# Shaping a minibinder against a HicA toxin

The target was a HicA family toxin from a type II toxin-antitoxin system in Bacillota, or possibly one domain of that protein.

Target sequence: MRSYTIQKVIEILEKKGFSIEEPENNGVLHCIAPSYKEIKIKTDGVTHYFKVLTKYTTHFEKALEWAGVENLEDVA

The starting minibinder, 91 residues long: SKKDARAIERFLREMEAALKKGDKKRAEDVIESAFSNSANVRFFADVDRAGGGVSIETLQDAIEDKDFKKALTILAGFQKRFAELLKAASQ

Computed backbone of the complex, before any changes:
Amino acid sequence: MRSYTIQKVIEILEKKGFSIEEPENNGVLHCIAPSYKEIKIKTDGVTHYFKVLTKYTTHFEKALEWAGVENLEDVA
Amino acid sequence: SKKDARAIERFLREMEAALKKGDKKRAEDVIESAFSNSANVRFFADVDRAGGGVSIETLQDAIEDKDFKKALTILAGFQKRFAELLKAASQ
């Protein structure tokens, strides 16, 4: 299980074309891109939960896959 | 804290009730409601770090498949971890 800082997660998502906002001001990040499904992020400061459609995972690579990001160049 | 423990206990109780009735929608609602509380999110992360296939992700997968027996087995792992955390906090 690979651990990412939230800053690294945001950096990678922006590189992939996602816009990241907190529209409800409730600690949930909404990550939106024209070509991909929305990713929502909730975190406890150490572990990040990614929601794509109705499913949650702590695995960033899995969330990217569920959102339809096909080119998963090593996320490192 | 006692407030955090009550939130986790509520999640465990409500989830068990939903799974015993085989109520998929109710179980899904319990998970979504739990994510509104940071104590539950921290607990889920703690359980996930312990490994062994006990996580909110595997629980959700079992519920989606309507495999409530498997879901109850996974929930038992959450209950065991909660009991361990309560014991540690009482020292």

The site on the target spanned strand residues Y49, K55, Y56 and T57, loop residues T47, T54, T58 and H59, and helix residues K62 and W66. It offered aromatic rings, small hydroxyl groups and positive charge.

All structures and binding effects here were computed rather than measured. Each variant was made from the best design so far, the parent, and compared with it. Mutations always refer to the binder, which began without a reliable predicted position on the target.

## 1. Positions 48, 49 and 57

The first variant changed D to Y at position 48, R to N at position 49 and E to F at position 57. None had contacts that could be assigned. The predicted interface was worse than the parent's, and the mutations were dropped. With neither design placed reliably, contacts could not explain why.

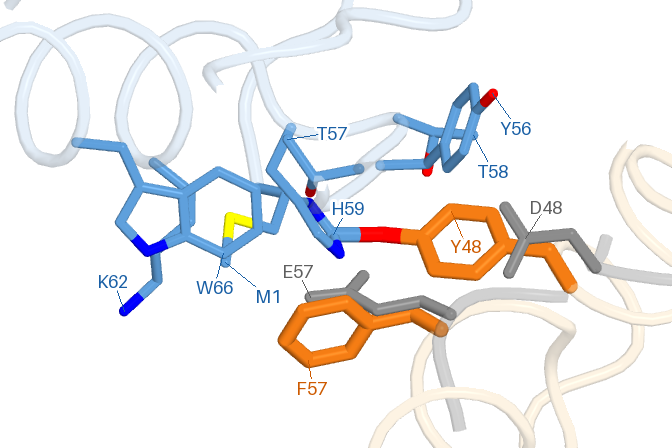
E to F at position 57 and D to Y at position 48 near target T57, H59, K62 and W66, with old side chains gray, new ones orange and target residues blue. In every panel, a dashed line is a polar contact in that particular model; a bond that most other predictions lack is treated as absent in the text.

## 2. Positions 35 and 61

Next came F to T at position 35 and D to N at position 61, again with no known partners. Introducing them was predicted to lower binding. This variant also lacked a dependable pose, leaving the cause open, and the starting design remained the parent.

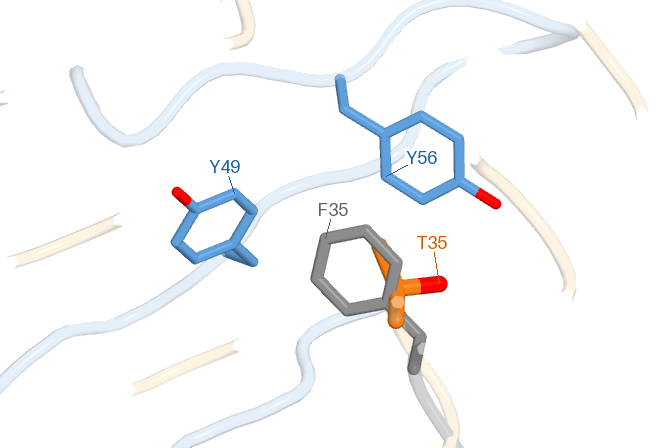
F to T at position 35, with target Y49 and Y56.

## 3. Positions 48 and 49

Two neighbors in helix 3, neither with assignable contacts, changed: D to E at position 48 and R to P at position 49. The pair appeared highly beneficial to predicted binding, and this variant became the parent.

The binder now had a defined pose, in which E48 hydrogen bonded to target H59 and rested against it. Glutamate's extra methylene may have supplied the necessary reach. P49 made no lasting contact, but proline restricts the backbone and could have reshaped the helix, so neither mutation earned sole credit.

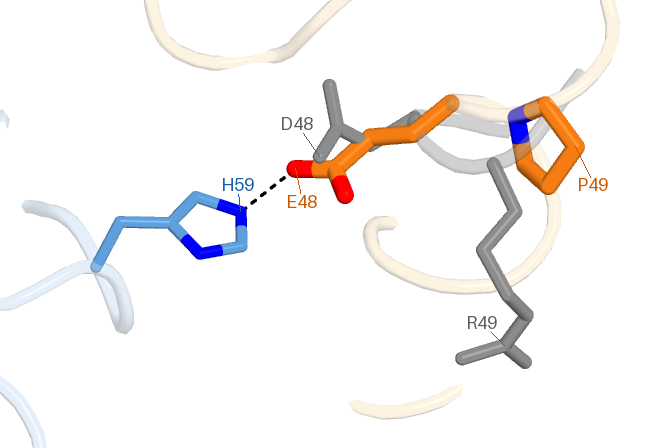
D to E at position 48 and R to P at position 49 beside target H59, with the designs superimposed.

## 4. Positions 36 and 48

This variant changed S to N at position 36, which had no regular partner, and E to N at position 48, which held target H59. The mutations decreased predicted affinity and were discarded.

N36 only grazed target Y49, and N48 brushed target H59 without the hydrogen bond. Binder V41 and A45 gained packing while E28, I31 and F35 lost some. The shorter, neutral asparagine may have let the binder shift.

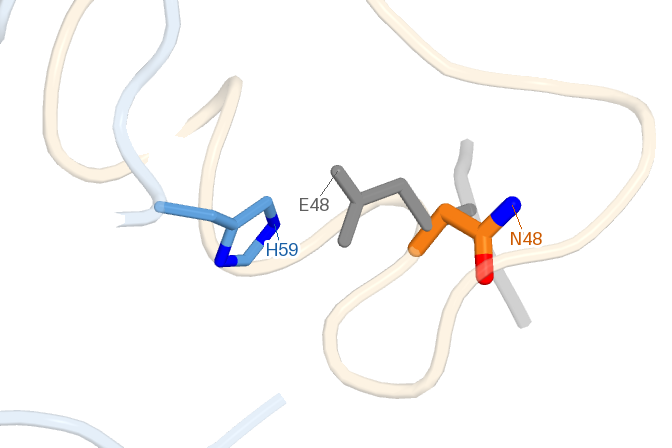
E to N at position 48, with target H59.

## 5. Positions 35 and 60

The mutations were F to T at position 35 and Q to W at position 60. F35 had nestled against target Y49, Y56 and T57, while Q60 touched target K55 and Y56 and hydrogen bonded to the latter's backbone. With both introduced, binding was expected to weaken sharply.

No reliable pose remained. Threonine probably covered too little of the aromatic patch, and tryptophan may not have fitted where a slender amide had reached the backbone.

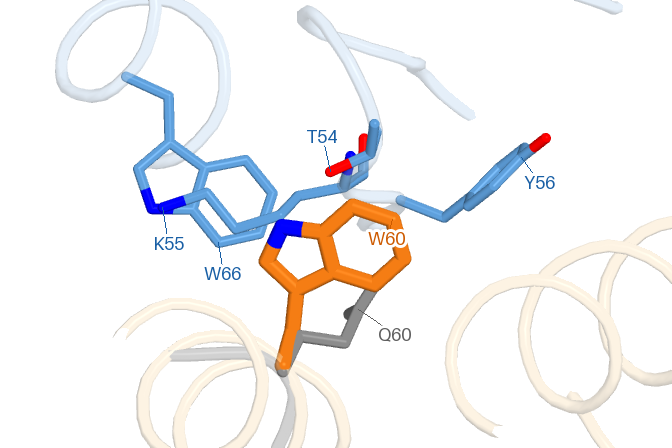
Q to W at position 60 near target T54, K55, Y56 and W66, with the designs superimposed.

## 6. Positions 48, 56 and 60

This variant combined E to K at position 48, I to T at position 56 and Q to L at position 60. E48 and Q60 had hydrogen bonded to target H59 and Y56, while I56 had no consistent contact. Predicted binding deteriorated greatly versus the parent.

The binder could no longer be placed. Lysine reversed a charge and leucine has no hydrogen-bonding side chain, so both polar links may have failed.

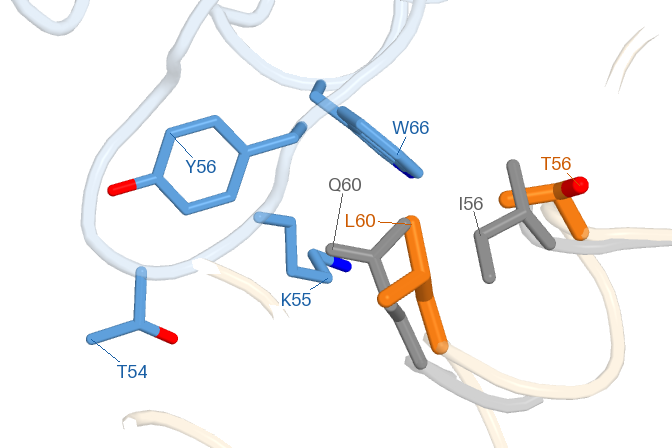
Q to L at position 60 and I to T at position 56 near target K55, Y56 and W66, with the designs superimposed.

## 7. Positions 35, 57 and 64

Here the mutations were F to Y at position 35, E to D at position 57 and E to M at position 64. F35 had met the target's tyrosines, and E64 formed a salt bridge with target K55. E57 had hydrogen bonded to target T57 and lain against target K62 and W66. The modelled interface was far worse than the parent's.

The pose became uncertain. An added hydroxyl, a shortened acid and a missing charge were all plausible causes.

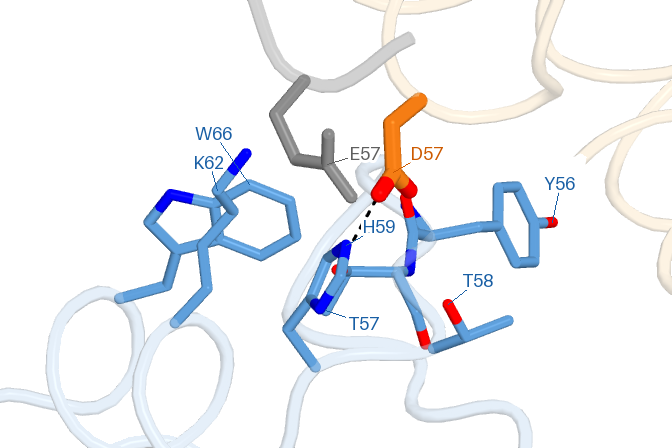
E to D at position 57, with target T57, H59, K62 and W66.

## 8. Positions 35 and 57

This variant paired F to P at position 35, facing the target's tyrosines, with E to D at position 57, facing target T57, K62 and W66. Introducing them was predicted to lower binding severely.

Again there was no trustworthy pose. Proline removed the ring and may have distorted helix 2, while aspartate may have fallen short of glutamate's partners.

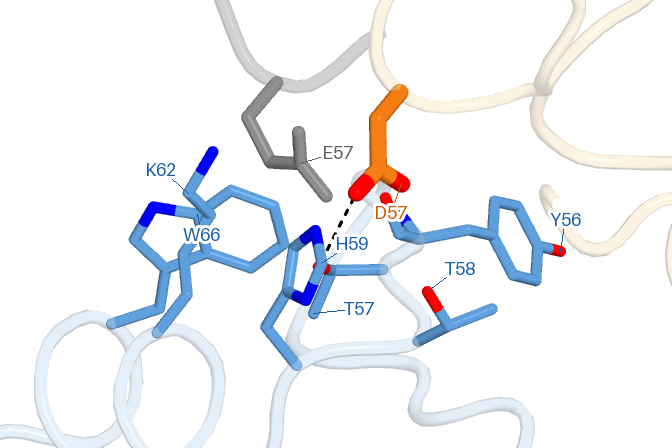
E to D at position 57, beside target Y56, T57, K62 and W66.

## 9. Positions 57, 61 and 64

Three acids on helix 4 changed: E to A at position 57, D to F at position 61 and E to N at position 64. E57 had sat against target K62, and the other two formed salt bridges with target K55. The set appeared highly detrimental to predicted binding.

The binder lost its defined placement, plausibly because this helix face no longer complemented the target's lysines.

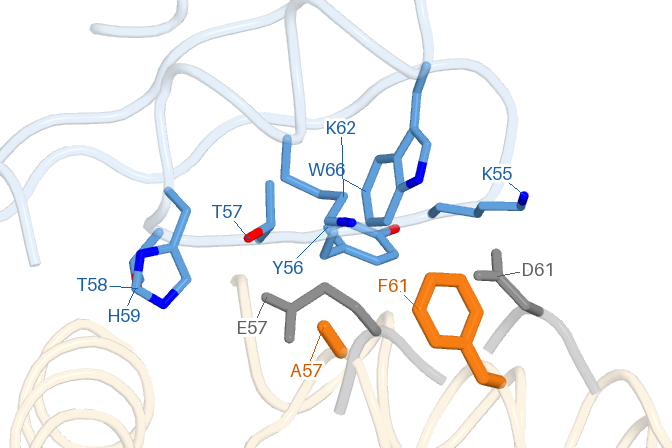
E to A at position 57 and D to F at position 61, with target K55, T57, K62 and W66.

## 10. Positions 32, 45 and 46

The mutations were E to A at position 32, A to K at position 45 and D to S at position 46. Only E32 had a steady contact, with target Y56. Together they increased predicted affinity, and all three were carried forward.

A32 still touched target Y56 and K45 reached target T58. S46 had no regular partner, and binder I31 lost its contact with target Y56. The gain could have come from lysine's reach or from removing a charge beside an aromatic ring, but the effects were not separated.

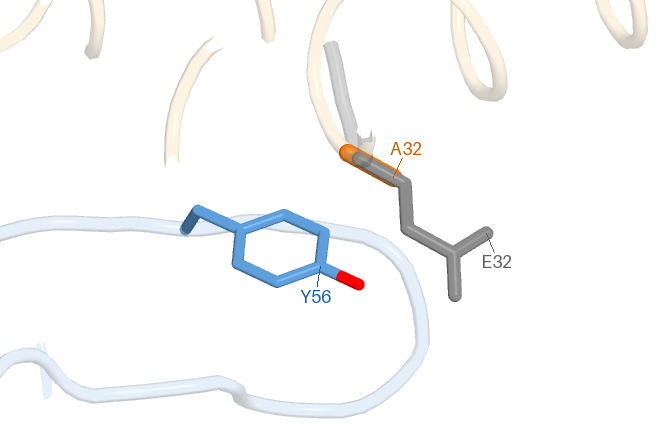
E to A at position 32, with target Y56.

## 11. Positions 35, 41 and 48

This variant changed F to L at position 35, V to I at position 41 and E to D at position 48. F35 had covered target Y49, Y56 and T57, V41 grazed target T58, and E48 bonded to target H59. With these introduced, binding was expected to weaken greatly.

L35 kept the tyrosines but lost target T57, and D48 no longer held target H59. I41 spread over target T47, Y49 and T58, while some contacts with target T54, K55 and W66 disappeared. The extra packing apparently could not offset the shorter side chains at positions 35 and 48.

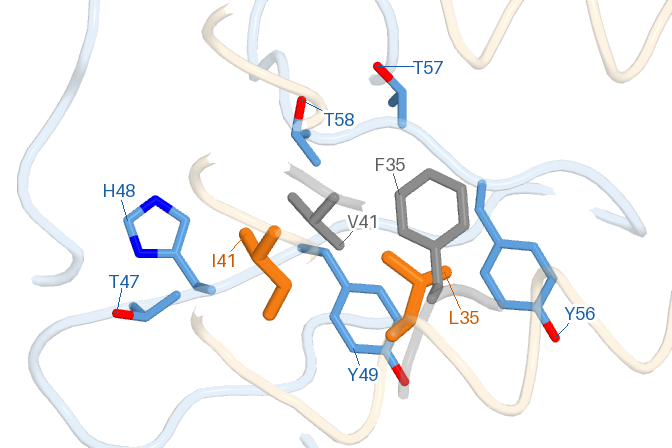
F to L at position 35 and V to I at position 41, with target T47, Y49, Y56, T57 and T58.

## 12. Positions 48 and 60

Next were E to I at position 48 and Q to D at position 60, the hydrogen-bond partners of target H59 and the target Y56 backbone. Computed binding deteriorated steeply versus the parent.

No dependable pose emerged. Isoleucine's side chain cannot hydrogen bond, and aspartate lacks glutamine's length and donor group, so either could have been responsible.

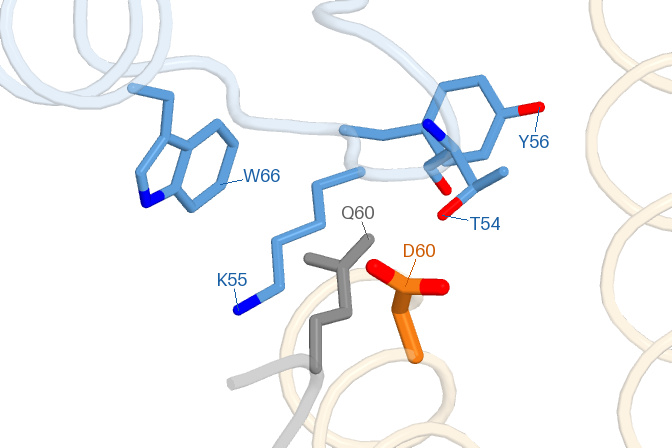
Q to D at position 60, with target T54, K55, Y56 and W66.

## 13. Positions 45, 57 and 60

This variant combined K to Q at position 45, E to D at position 57 and Q to Y at position 60. The old residues had contacted the target from K55 through T58, plus K62 and W66. The predicted interface was much poorer than the parent's.

The binder's position was unresolved. Every variant with aspartate at position 57 had fared badly, suggesting that length mattered there, although each also carried other mutations.

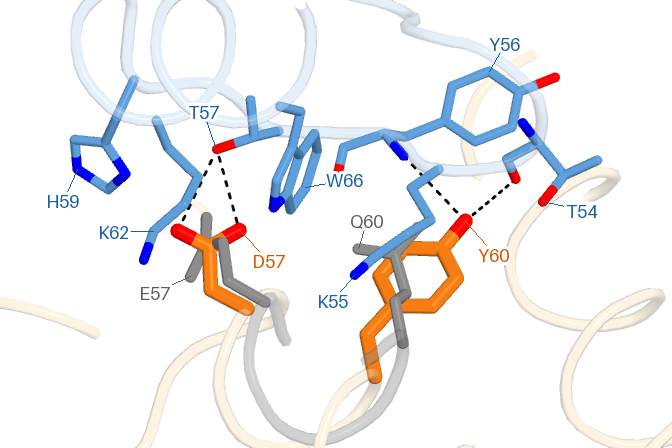
E to D at position 57 and Q to Y at position 60, with target K55, Y56, T57, K62 and W66.

## 14. Positions 15 and 38

The mutations were M to L at position 15, in helix 1, and S to P at position 38, in helix 3. Neither residue had consistently touched the target. Introducing them was predicted to raise binding, and this variant became the parent.

The new residues made no steady contact either, and F35 lost its packing against target Y49, so contacts did not explain the gain. An effect on the binder's own shape or rigidity was one possibility.

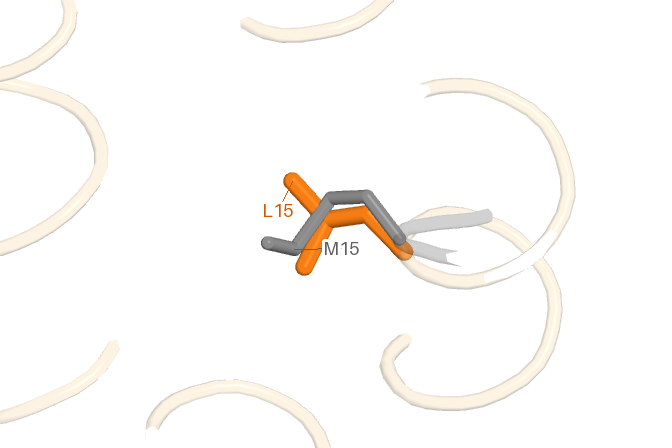
M to L at position 15, with no target residue near enough to draw.

## 15. Positions 32 and 35

This variant changed A to V at position 32 and F to Q at position 35. Both had leaned on target Y56, and F35 also on target T57. The pair appeared strongly detrimental to modelled binding.

V32 left target Y56 and only skimmed target T54, while Q35 kept target Y56 alone. A polar amide was probably a poor substitute for a broad nonpolar ring, and branched valine may have suited the helix less well than alanine.

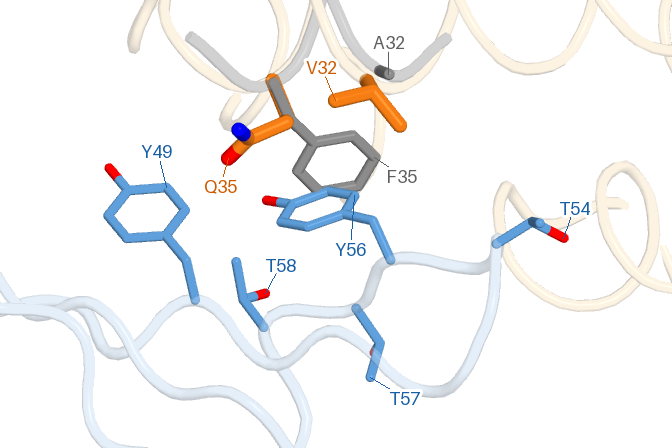
F to Q at position 35 and A to V at position 32, with target Y49, T54, Y56 and T57.

## 16. Positions 45 and 64

Here the mutations were K to H at position 45 and E to D at position 64. In this parent K45 only brushed target T47 and T58, while E64 paired with target K55. Predicted affinity was essentially unaltered, and the parent was retained.

H45 hydrogen bonded to target T58, D64 preserved the salt bridge, and F35 regained target Y49. The target's flexible lysine seemed able to accommodate a shorter acid.

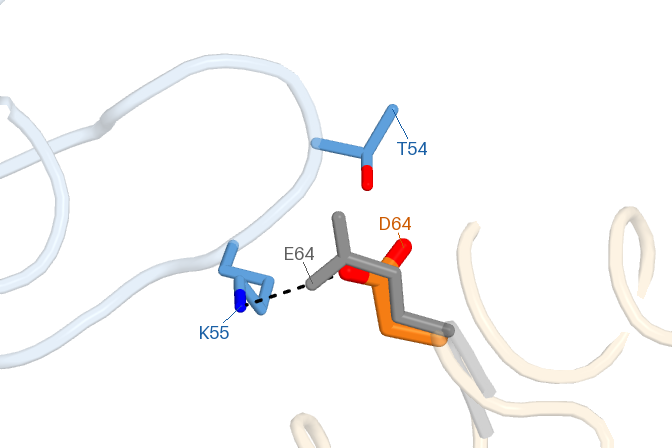
E to D at position 64, with target T54 and K55.

## 17. Positions 28 and 57

This variant changed E to L at position 28, which had rested on target T54, and E to H at position 57, which had met target T57, K62 and W66. With both introduced, binding was expected to weaken dramatically.

L28 scarcely reached target T54. H57 kept the hydrogen bond to target T57 and lay against target H59, K62 and W66, but E64 traded its salt bridge for a hydrogen bond to target T54. Poorer charge pairing with both target lysines was a plausible cause.

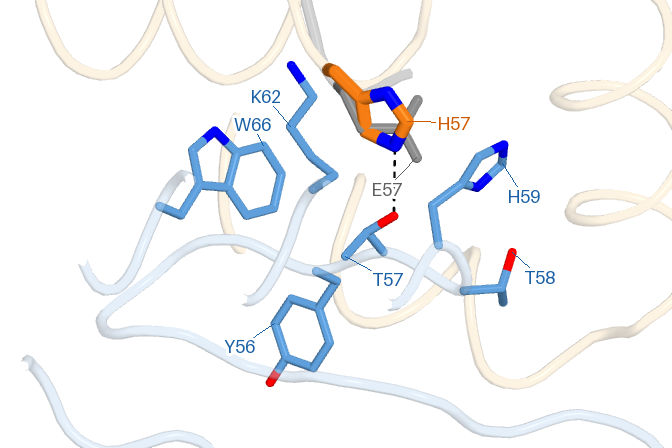
E to H at position 57, with target T57, H59, K62 and W66.

## 18. Positions 28 and 64

The mutations were E to R at position 28 and E to A at position 64, which had contacted target T54 and K55 respectively. Predicted binding fell far below the parent's.

No secure pose was found. Removing two acids and adding a positive charge probably made this surface less welcoming to target K55.

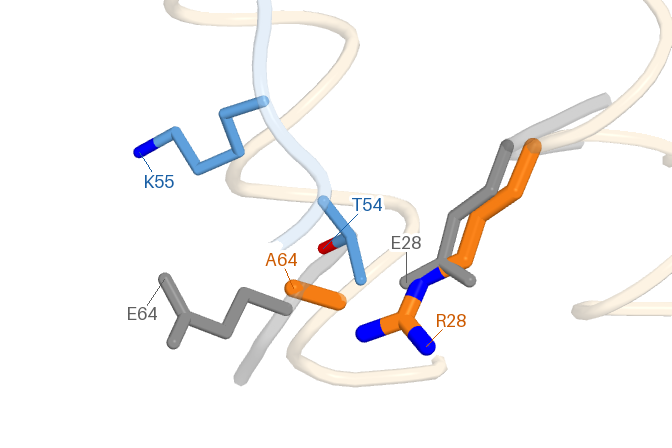
E to R at position 28 and E to A at position 64, with target T54 and K55.

## 19. Positions 28 and 32

This variant changed E to F at position 28 and A to L at position 32, which had touched target T54 and Y56 respectively. The computed interface was worse than the parent's.

F28 lay against target T54 and K55, L32 kept target Y56, and F35 regained target Y49. Those contacts did not explain the decline, though losing an acid near the target's lysine may have contributed.

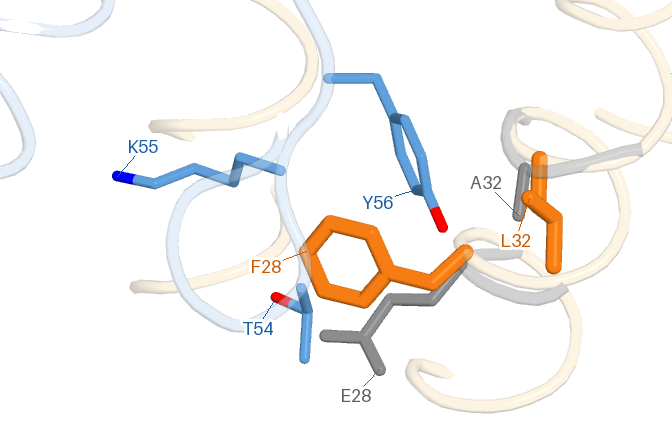
E to F at position 28 and A to L at position 32, with target T54, K55 and Y56.

## The resulting design

Variant 14 was best overall, with a confidently modelled interface and far better predicted binding than the start. It carried the mutations of variants 3, 10 and 14, giving L15, A32, P38, K45, S46, E48 and P49.

Final sequence: SKKDARAIERFLRELEAALKKGDKKRAEDVIASAFSNPANVRFFKSVEPAGGGVSIETLQDAIEDKDFKKALTILAGFQKRFAELLKAASQ

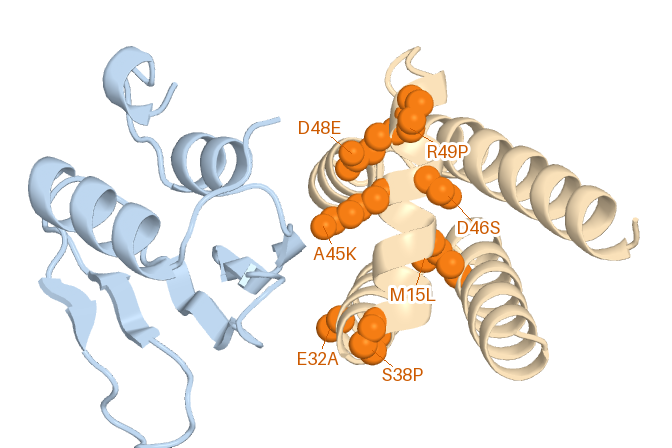
The whole final complex, with the target pale blue, the binder pale orange and side chains that differ from the start as orange spheres.

## What this target wants from a binder

The predictions favored an acidic face on helix 4. Binder E57 hydrogen bonded to target T57 beside target K62 and W66, while D61 and E64 paired with target K55, and D61 also bonded to target W66. Position 64 appeared to accept either acid. Long polar side chains were also preferred at position 60, where glutamine reached the target Y56 backbone, and position 48, where glutamate reached target H59.

For packing, the predictions favored phenylalanine at position 35 against target Y56 and T57, with a small alanine at position 32. Binder V41 met target Y49, and E28 met target T54. The prolines at positions 38 and 49 arrived in improved variants despite making no steady contact.

The predictions argued against stripping the acids that face the target's lysines, shortening E48 or E57, replacing F35 or Q60, or adding hydrophobic bulk at positions 28 and 32. Because every variant combined mutations, each of these single-position preferences is an inference.